# Minibinder variants against a MaoC-like domain-containing protein

The target was a MaoC-like domain-containing protein.

Target sequence: MSTIDVPALTTRIGGEIGVSDWFQITQERVDAFADATLDHQWIHQAGPGADAGPFGGPIAHGYLTLSLLPHLMEGLPPLVENRRLAVNYGLDRVRFISPVRVGSRVRARAVLAGVEPIEGGVQVKIAVTVEVEESPRPAAVVETLTRLYG

Starting minibinder: GLSAEAKAKIEKAVKEGQKRAERIAKAWGLKLDDGLKDELYNKMLEAMEKAYKKAGAKVKNLPDEFWAVAAMVIKDVFKEKDPNFDFFEAWQKQ

Structure prediction before any mutation:
């Protein structure tokens, strides 16, 4: 039997979990991600190509911003105090809304979107908006699925 | 002046840029009539000739900046036709 108070957590559906600190996406990080994923498209590379292109400079991979979510969300208030294990189970939706120029700062704004009891724990759906500093449009909107075991 | 070899490389690049433009237009739902196709071709040719002259006559492979300027031409031309056109969104869908 899980020690997680599923009814109490359920009452929080629709509520904001928190907003992360700003995180700067550097060219060094983009280059490392390109090497790791073998995605060396010209739009991500520093140089005259990206500078002359439609974004005025290199942009981060959409998947890089997605991959940063565990880090961005690490500093948010925990949903439950007594969990022993949190597992990234999956994603229901991901949309890459707007480009993120290298050098930009991003942050995650998280809202509790769903709670589903499972054996030994709970599965939570978190609606995440990846915001870009000084931009009216988000970089991405993501629905994450996390399993918490007590 | 541009050599015959350079002009052939540029023409090949413009044709590939045109194919890219067609995929982007389809992804967005924008119709490419003959007039718009001609405008794209001519503007890409001008932009790629300028980029080639800047890079020098010895370039065997078109540098990324040729593709970047073609993408800028696509963005500018399609946005003039449809002010709501969003290059990033269309690029992602192709």
């Amino acid at each position: 039997m899980s020690t997680i108070d599923v009814p109490a957590l359920t009452t929080r559906i629709g509520g904001e979990i928190g907003v992360s600190d700003w995180f700067q996406i550097t060219q060094e990080r983009v280059d490392a991600f390109a090497d790791a994923t073998l995605d060396h498209q010209w739009i991500h590379q520093a140089g005259p190509g990206a500078d002359a292109g439609p974004f005025g400079g290199p942009i981060a991979h959409g998947y890089l911003t997605l991959s940063l979510l565990p880090h961005l969300m690490e500093g948010l208030p925990p949903l439950v105090e007594n969990r022993r294990l949190a597992v990234n189970y999956g994603l229901d939706r991901v949309r890459f809304i707007s480009p993120v120029r290298v050098g930009s700062r991003v942050r995650a704004r998280a809202v509790l979107a769903g709670v589903e009891p499972i054996e030994g724990g709970v599965q939570v759906k978190i609606a995440v908006t990846v915001e870009v500093e000084e931009s009216p449009r988000p970089a991405a909107v993501v629905e994450t699925l996390t399993r918490l075991y007590g | 002046g541009l050599s015959a070899e350079a002009k052939a490389k540029i023409e090949k690049a413009v044709k590939e840029g045109q194919k890219r433009a067609e995929r982007i237009a389809k992804a967005w739902g924008l119709k490419l009539d003959d007039g718009l196709k001609d405008e794209l071709y001519n503007k890409m040719l001008e932009a790629m000739e300028k980029a080639y002259k800047k890079a020098g006559a010895k370039v065997k492979n078109l540098p990324d900046e040729f593709w970047a300027v073609a993408a800028m031409v696509i963005k500018d031309v399609f946005k003039e036709k449809d002010p709501n056109f969003d290059f990033f969104e269309a690029w992602q869908k192709q």

All structures and effects on binding described here were predicted by computer, and none was measured.

## 1. Trp67Glu

Trp67Glu replaced a bulky aromatic residue on the binder's third helix that only grazed the target's Trp42. The variant scored above the starting design and became the current lead. Glu67 both lay against Trp42 and formed a hydrogen bond with it. A carboxylate can accept a hydrogen bond from an indole NH, which probably made glutamate the more suitable partner.

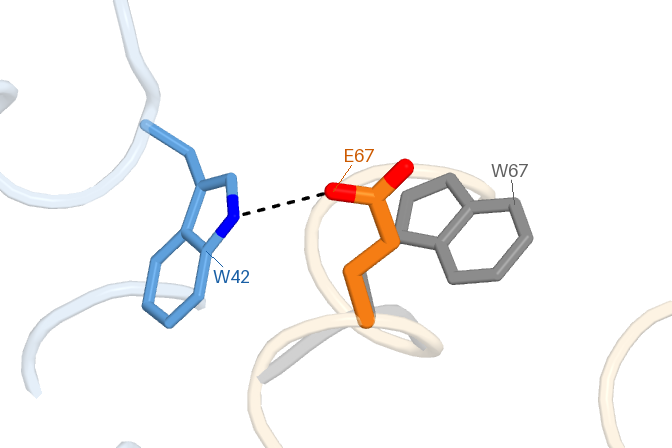
Trp67Glu beside target Trp42, with the old side chain in gray, the new one in orange and the target in blue. In every panel, a dashed line is a polar contact in that particular model; a bond that most other predictions lack is treated as absent in the text.

## 2. Asp64Leu/Asp86Leu

Two binder aspartates became leucines: Asp64 on helix 3, which rested against target Trp42, and Asp86 in a loop, which formed a salt bridge with target Arg137. The pair was predicted to diminish binding sharply and was dropped. The variant could not be placed reliably on the target. Losing the salt bridge was a plausible cause, though the two substitutions could not be judged separately.

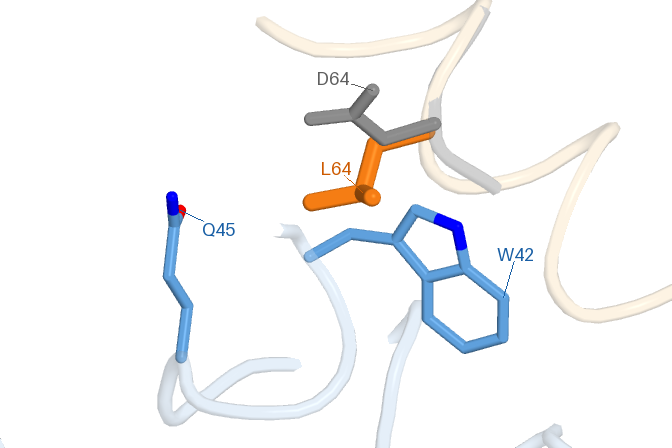
Asp64Leu near target Trp42 and Gln45, with the variant overlaid on the earlier design's pose.

## 3. Asp86Pro

Asp86Pro changed only the binder's salt-bridge partner for target Arg137. It scored far below the current lead, which was retained. No dependable binding arrangement emerged. Proline cannot pair with arginine's positive charge, which likely accounted for much of the loss, and its ring may also have constrained the loop.

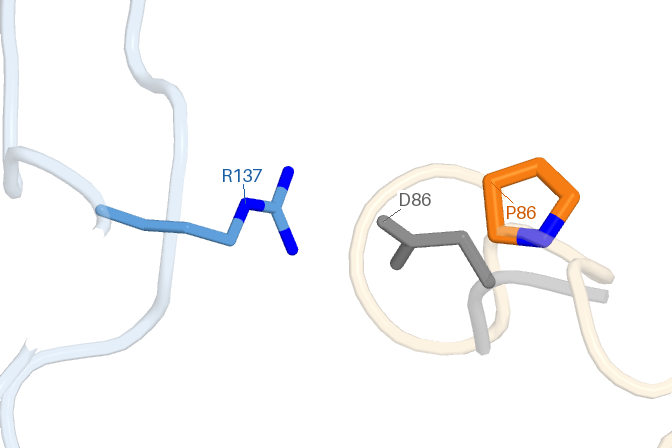
Asp86Pro and target Arg137, with the variant superimposed on the earlier design's pose.

## 4. Phe88His

Phe88, on binder helix 4, nestled against the target's Phe55, Ile97, Ser98 and Pro99. Phe88His made a poorer predicted binder and was set aside. Histidine still met Phe55, Ser98 and Pro99 but no longer reached Ile97. Its smaller, more polar ring probably matched this largely nonpolar patch less well.

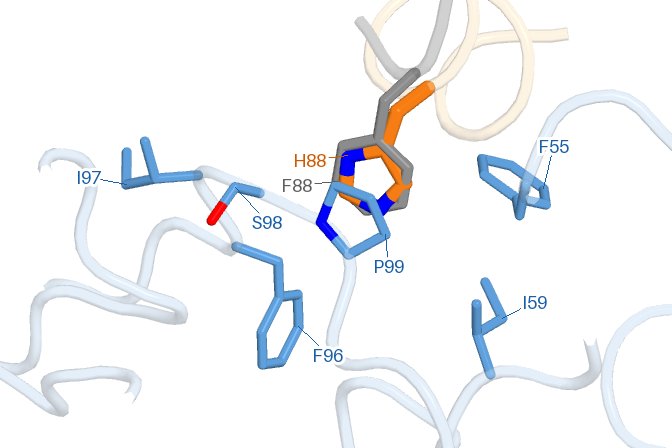
Phe88His among target Phe55, Ile59, Phe96, Ile97, Ser98 and Pro99.

## 5. Ala71Leu/Met72Lys

Ala71Leu/Met72Lys altered neighbors on binder helix 3. Ala71 had touched target Trp42 and Pro54, while Met72 lay over target Gly53 and Pro54. Together the substitutions were predicted to boost binding greatly, and both joined Glu67 in the current lead.

Each new side chain kept its predecessor's partners. Elsewhere, binder Glu65 gained contact with target Pro48, and binder Trp91 moved from target Trp42 to Phe55. Leucine may have filled the space beside Trp42 and Pro54 more fully than alanine, while lysine could offer a hydrocarbon stem to the target and a charged tip to water. Neither substitution could be credited alone.

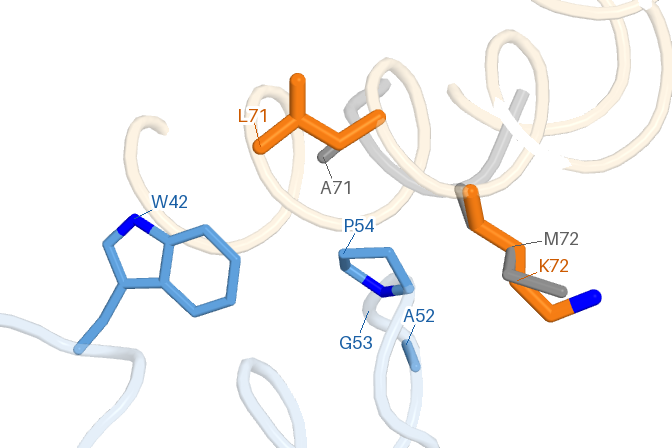
Ala71Leu/Met72Lys with target Trp42, Ala52, Gly53 and Pro54.

## 6. Ala68Ser/Asp86Ala

This variant added a hydroxyl to binder Ala68, which sat on helix 3 against target Trp42 and Gly49, and trimmed Asp86, the partner of target Arg137, to alanine. It was a much poorer predicted binder and was not kept. Its position on the target was uncertain. The missing charge pair could have been enough to explain this, so serine's own effect remained unknown.

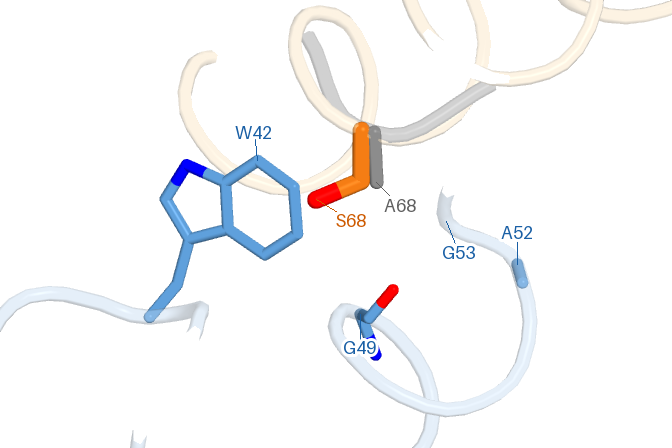
Ala68Ser near target Trp42, Gly49, Ala52 and Gly53, with the variant placed in the earlier design's pose.

## 7. Phe87Tyr

Phe87Tyr added a hydroxyl to a ring on binder helix 4 that leaned on target Pro54 and Phe55. The variant scored far below the current lead and was discarded. There was no trustworthy complex from which to read new contacts. One possibility was that this nonpolar site offered the hydroxyl neither room nor a hydrogen-bond partner.

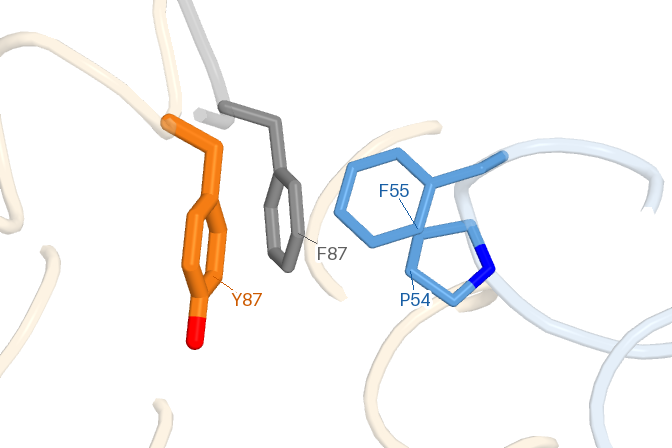
Phe87Tyr beside target Pro54 and Phe55, with the variant overlaid on the earlier design's pose.

## 8. Phe88Val

Phe88Val exchanged the binder ring spanning target Phe55, Ile97, Ser98 and Pro99 for a short, branched side chain. This was predicted to diminish binding severely, so Phe88 stayed. Valine reached only Pro99. Nonpolar character alone was apparently insufficient, and the milder loss with histidine suggested that the reach of a ring mattered here.

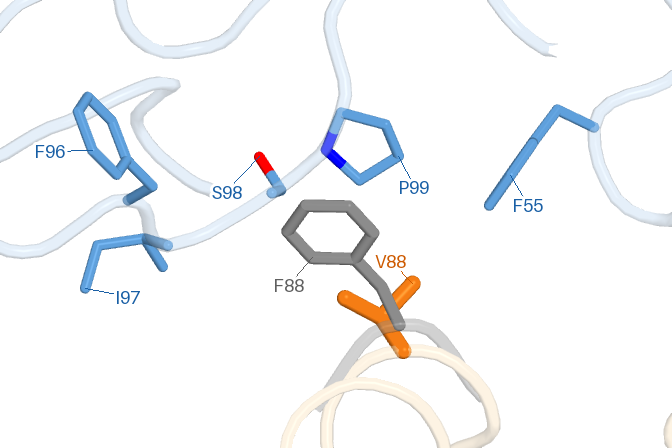
Phe88Val with target Phe55, Phe96, Ile97, Ser98 and Pro99.

## 9. Lys72Leu

Binder Lys72 lay along Gly53 and Pro54 in a target loop. Replacing it with leucine gave a far poorer predicted binder, and the current lead was unchanged. Leu72 only brushed target Ala52 and Pro54. Methionine and lysine had both settled against this loop, so a long, flexible chain seemed to fit it better than a shorter, branched one.

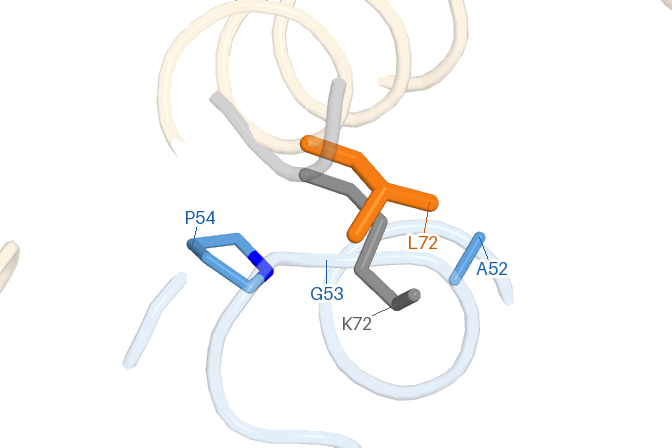
Lys72Leu next to target Ala52, Gly53 and Pro54.

## 10. Glu67Asp/Phe88Thr

Glu67Asp shortened the binder side chain that hydrogen-bonded to target Trp42, and Phe88Thr removed the ring touching target Phe55, Ile97, Ser98 and Pro99. The combination scored far below the current lead and was dropped. No reliable bound structure was obtained. Threonine resembles valine in shape and probably shared its lack of reach, but the contribution of Asp67 could not be separated.

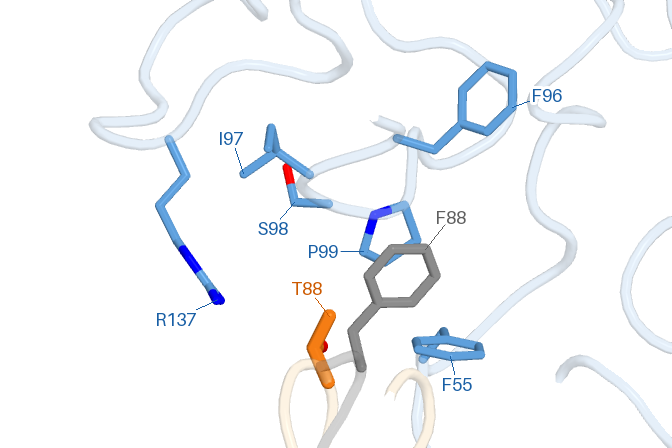
Phe88Thr among target Phe55, Phe96, Ile97, Ser98, Pro99 and Arg137.

## 11. Asp86Gln

Asp86Gln put a neutral amide in place of the binder carboxylate paired with target Arg137. The result was a much poorer predicted binder, and Asp86 was retained. The variant had no well-defined placement on the target. Glutamine can form hydrogen bonds and lacks proline's rigidity, so the loss pointed toward a need for aspartate's charge, and perhaps its short length.

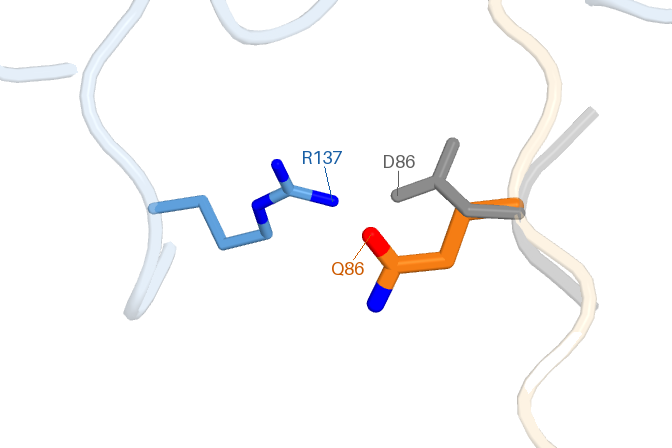
Asp86Gln and target Arg137, with the variant superimposed on the earlier design's pose.

## 12. Glu67Asp/Lys75Ile

Both substitutions fell on binder helix 3, where Glu67 hydrogen-bonded to target Trp42, and Lys75 rested on target Pro54 and hydrogen-bonded to its backbone. The pair was predicted to diminish binding greatly, and neither was carried forward. The modelled complex was too uncertain to interpret. Isoleucine's side chain cannot donate a hydrogen bond, and aspartate may have fallen short of Trp42; either or both could have been responsible.

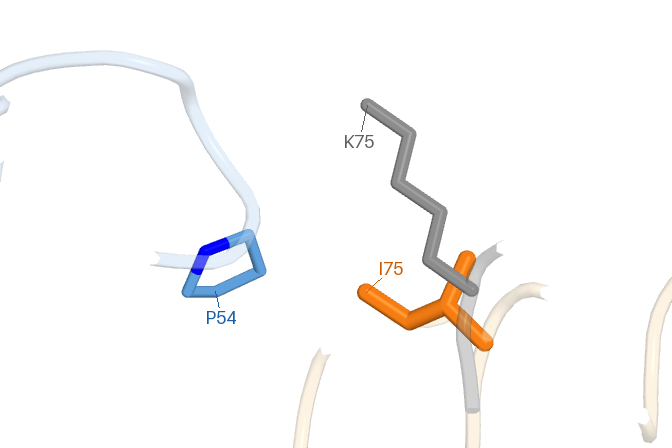
Lys75Ile beside target Pro54.

## 13. Glu89Gln

Glu89Gln neutralized a residue on binder helix 4 that had no consistent contact with the target. It scored about level with the current lead and was not adopted. Gln89 formed a hydrogen bond to the backbone of target Ile97. That bond may simply have replaced one to water, leaving little net benefit.

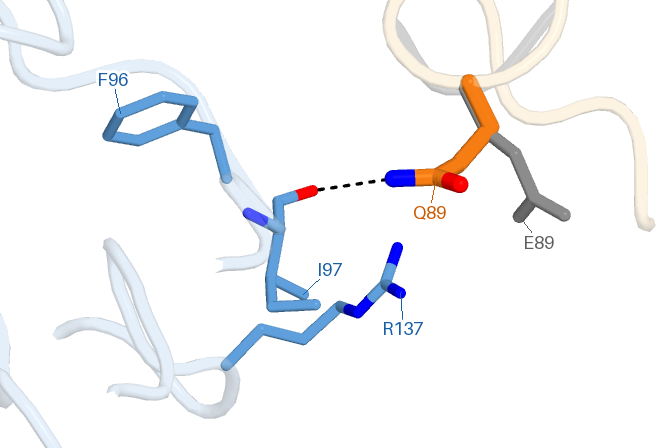
Glu89Gln near target Phe96, Ile97 and Arg137.

## 14. Glu67Arg

Glu67Arg reversed the charge of the binder residue that touched and hydrogen-bonded to target Trp42. The variant scored far below the current lead, which stood. Arginine still lay against Trp42, but the hydrogen bond was gone, as was the contact between binder Glu65 and target Pro48. Arginine's side chain is a hydrogen-bond donor, likely making it a poor match for the indole NH.

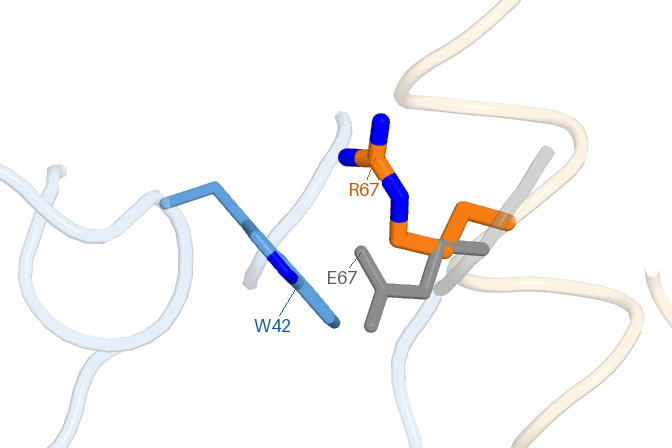
Glu67Arg alongside target Trp42.

## 15. Glu67Tyr

Glu67Tyr placed an aromatic ring where the binder's glutamate hydrogen-bonded to target Trp42. It was predicted to diminish binding sharply and was set aside. Tyrosine touched Trp42 without a hydrogen bond, and binder Glu65 again lost contact with target Pro48. Taken with tryptophan and arginine, this suggested that bulk at position 67 could not replace a well-placed acceptor.

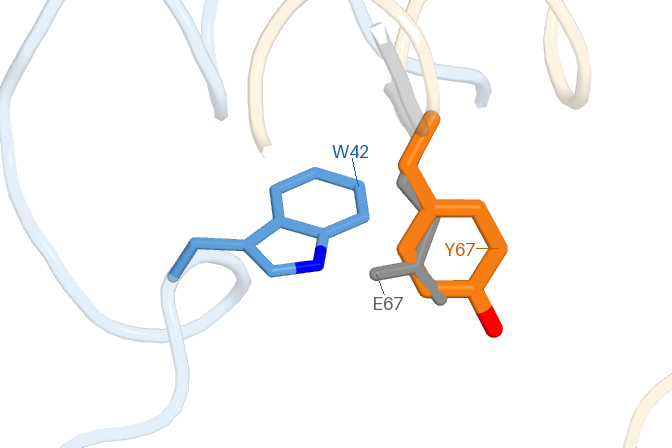
Glu67Tyr alongside target Trp42.

## 16. Asp64Met/Lys75Ile

Asp64Met/Lys75Ile made two charged binder residues nonpolar. Asp64 had touched target Trp42, and Lys75 had met target Pro54 through packing and a backbone hydrogen bond. The variant was a far poorer predicted binder and was discarded. It could not be positioned with confidence. Losing the lysine's hydrogen bond was a plausible cause, but neither substitution had been examined alone.

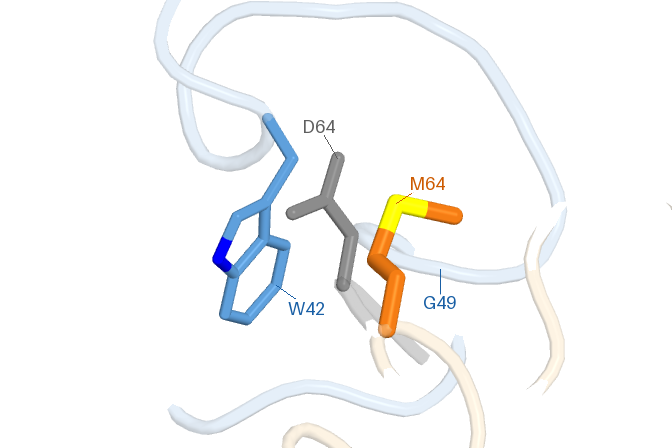
Asp64Met near target Trp42 and Gly49.

## 17. Glu65Asp

Glu65Asp shortened a side chain on binder helix 3 that rested against target Pro48. It scored below the current lead and was not kept. Asp65 traded that contact for a hydrogen bond to the backbone of target Gly49. The bond may not have repaid the cost of drawing a charge out of water, or of aspartate's weaker tendency to form a helix.

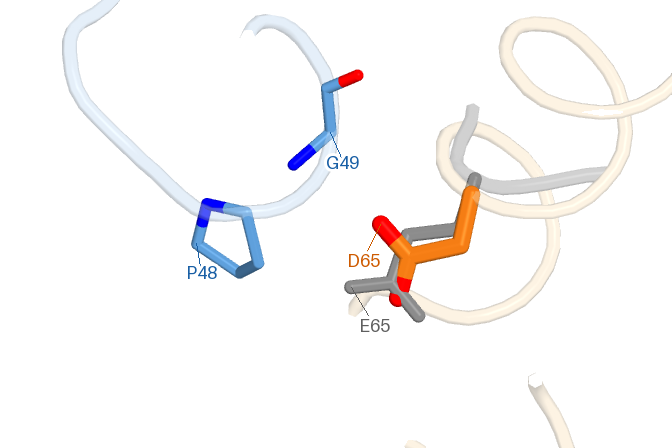
Glu65Asp with target Pro48 and Gly49.

## 18. Glu65Leu

Glu65Leu replaced the same binder glutamate, beside target Pro48, with a nonpolar residue. The substitution was predicted to boost binding, and the variant became the current lead. Leu65 made only glancing contact with target Pro48, Gly49 and Ala52, so the contacts did not readily explain the gain. Removing a charge near this uncharged patch, or steadying the helix, would fit the results for both leucine and aspartate.

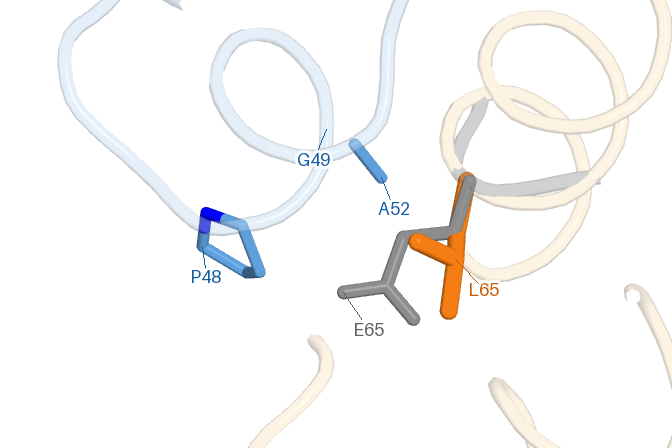
Glu65Leu with target Pro48, Gly49 and Ala52.

## The best design and what the predictions favored

The best design carried Glu65Leu/Trp67Glu/Ala71Leu/Met72Lys. It scored far above the starting design, and its interface was predicted with confidence.

Final sequence: GLSAEAKAKIEKAVKEGQKRAERIAKAWGLKLDDGLKDELYNKMLEAMEKAYKKAGAKVKNLPDLFEAVALKVIKDVFKEKDPNFDFFEAWQKQ

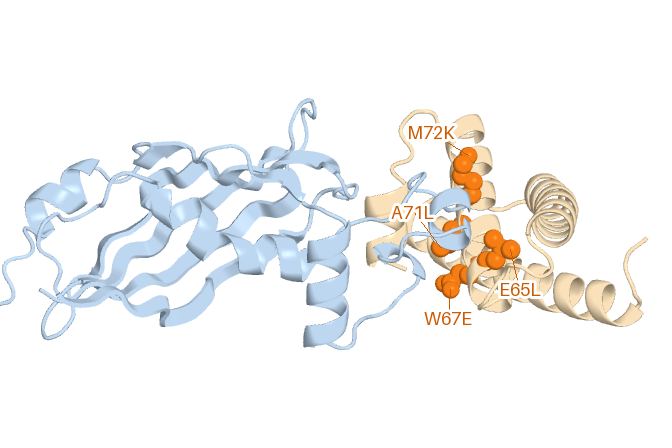
The final complex, with the target in pale blue, the binder in pale orange and side chains that differ from the start as orange spheres.

On binder helix 3, the predictions favored glutamate at 67 to hydrogen-bond with target Trp42, and the pairing of Leu71 with Lys72 over target Pro54. Leucine was preferred to either acid at 65. Binder Asp64 and Ala68 also met target Trp42, and Lys75 hydrogen-bonded to the backbone of target Pro54, although these three were changed only in pairs and their individual importance remained open.

Beyond that helix, the predictions favored aspartate at binder position 86 opposite target Arg137, phenylalanine at 87 against target Pro54 and Phe55, and phenylalanine at 88 spanning target Phe55 and Ile97 through Pro99. In the final model, binder Trp91 also touched target Ile43 and Phe55, and binder Gln92 hydrogen-bonded to the backbone of target Phe96; neither position was varied.

By these predictions, a binder should avoid a neutral residue at 86, a hydroxyl on the ring at 87, smaller side chains at 88, leucine at 72, and bulky residues at 67 that give up the hydrogen bond.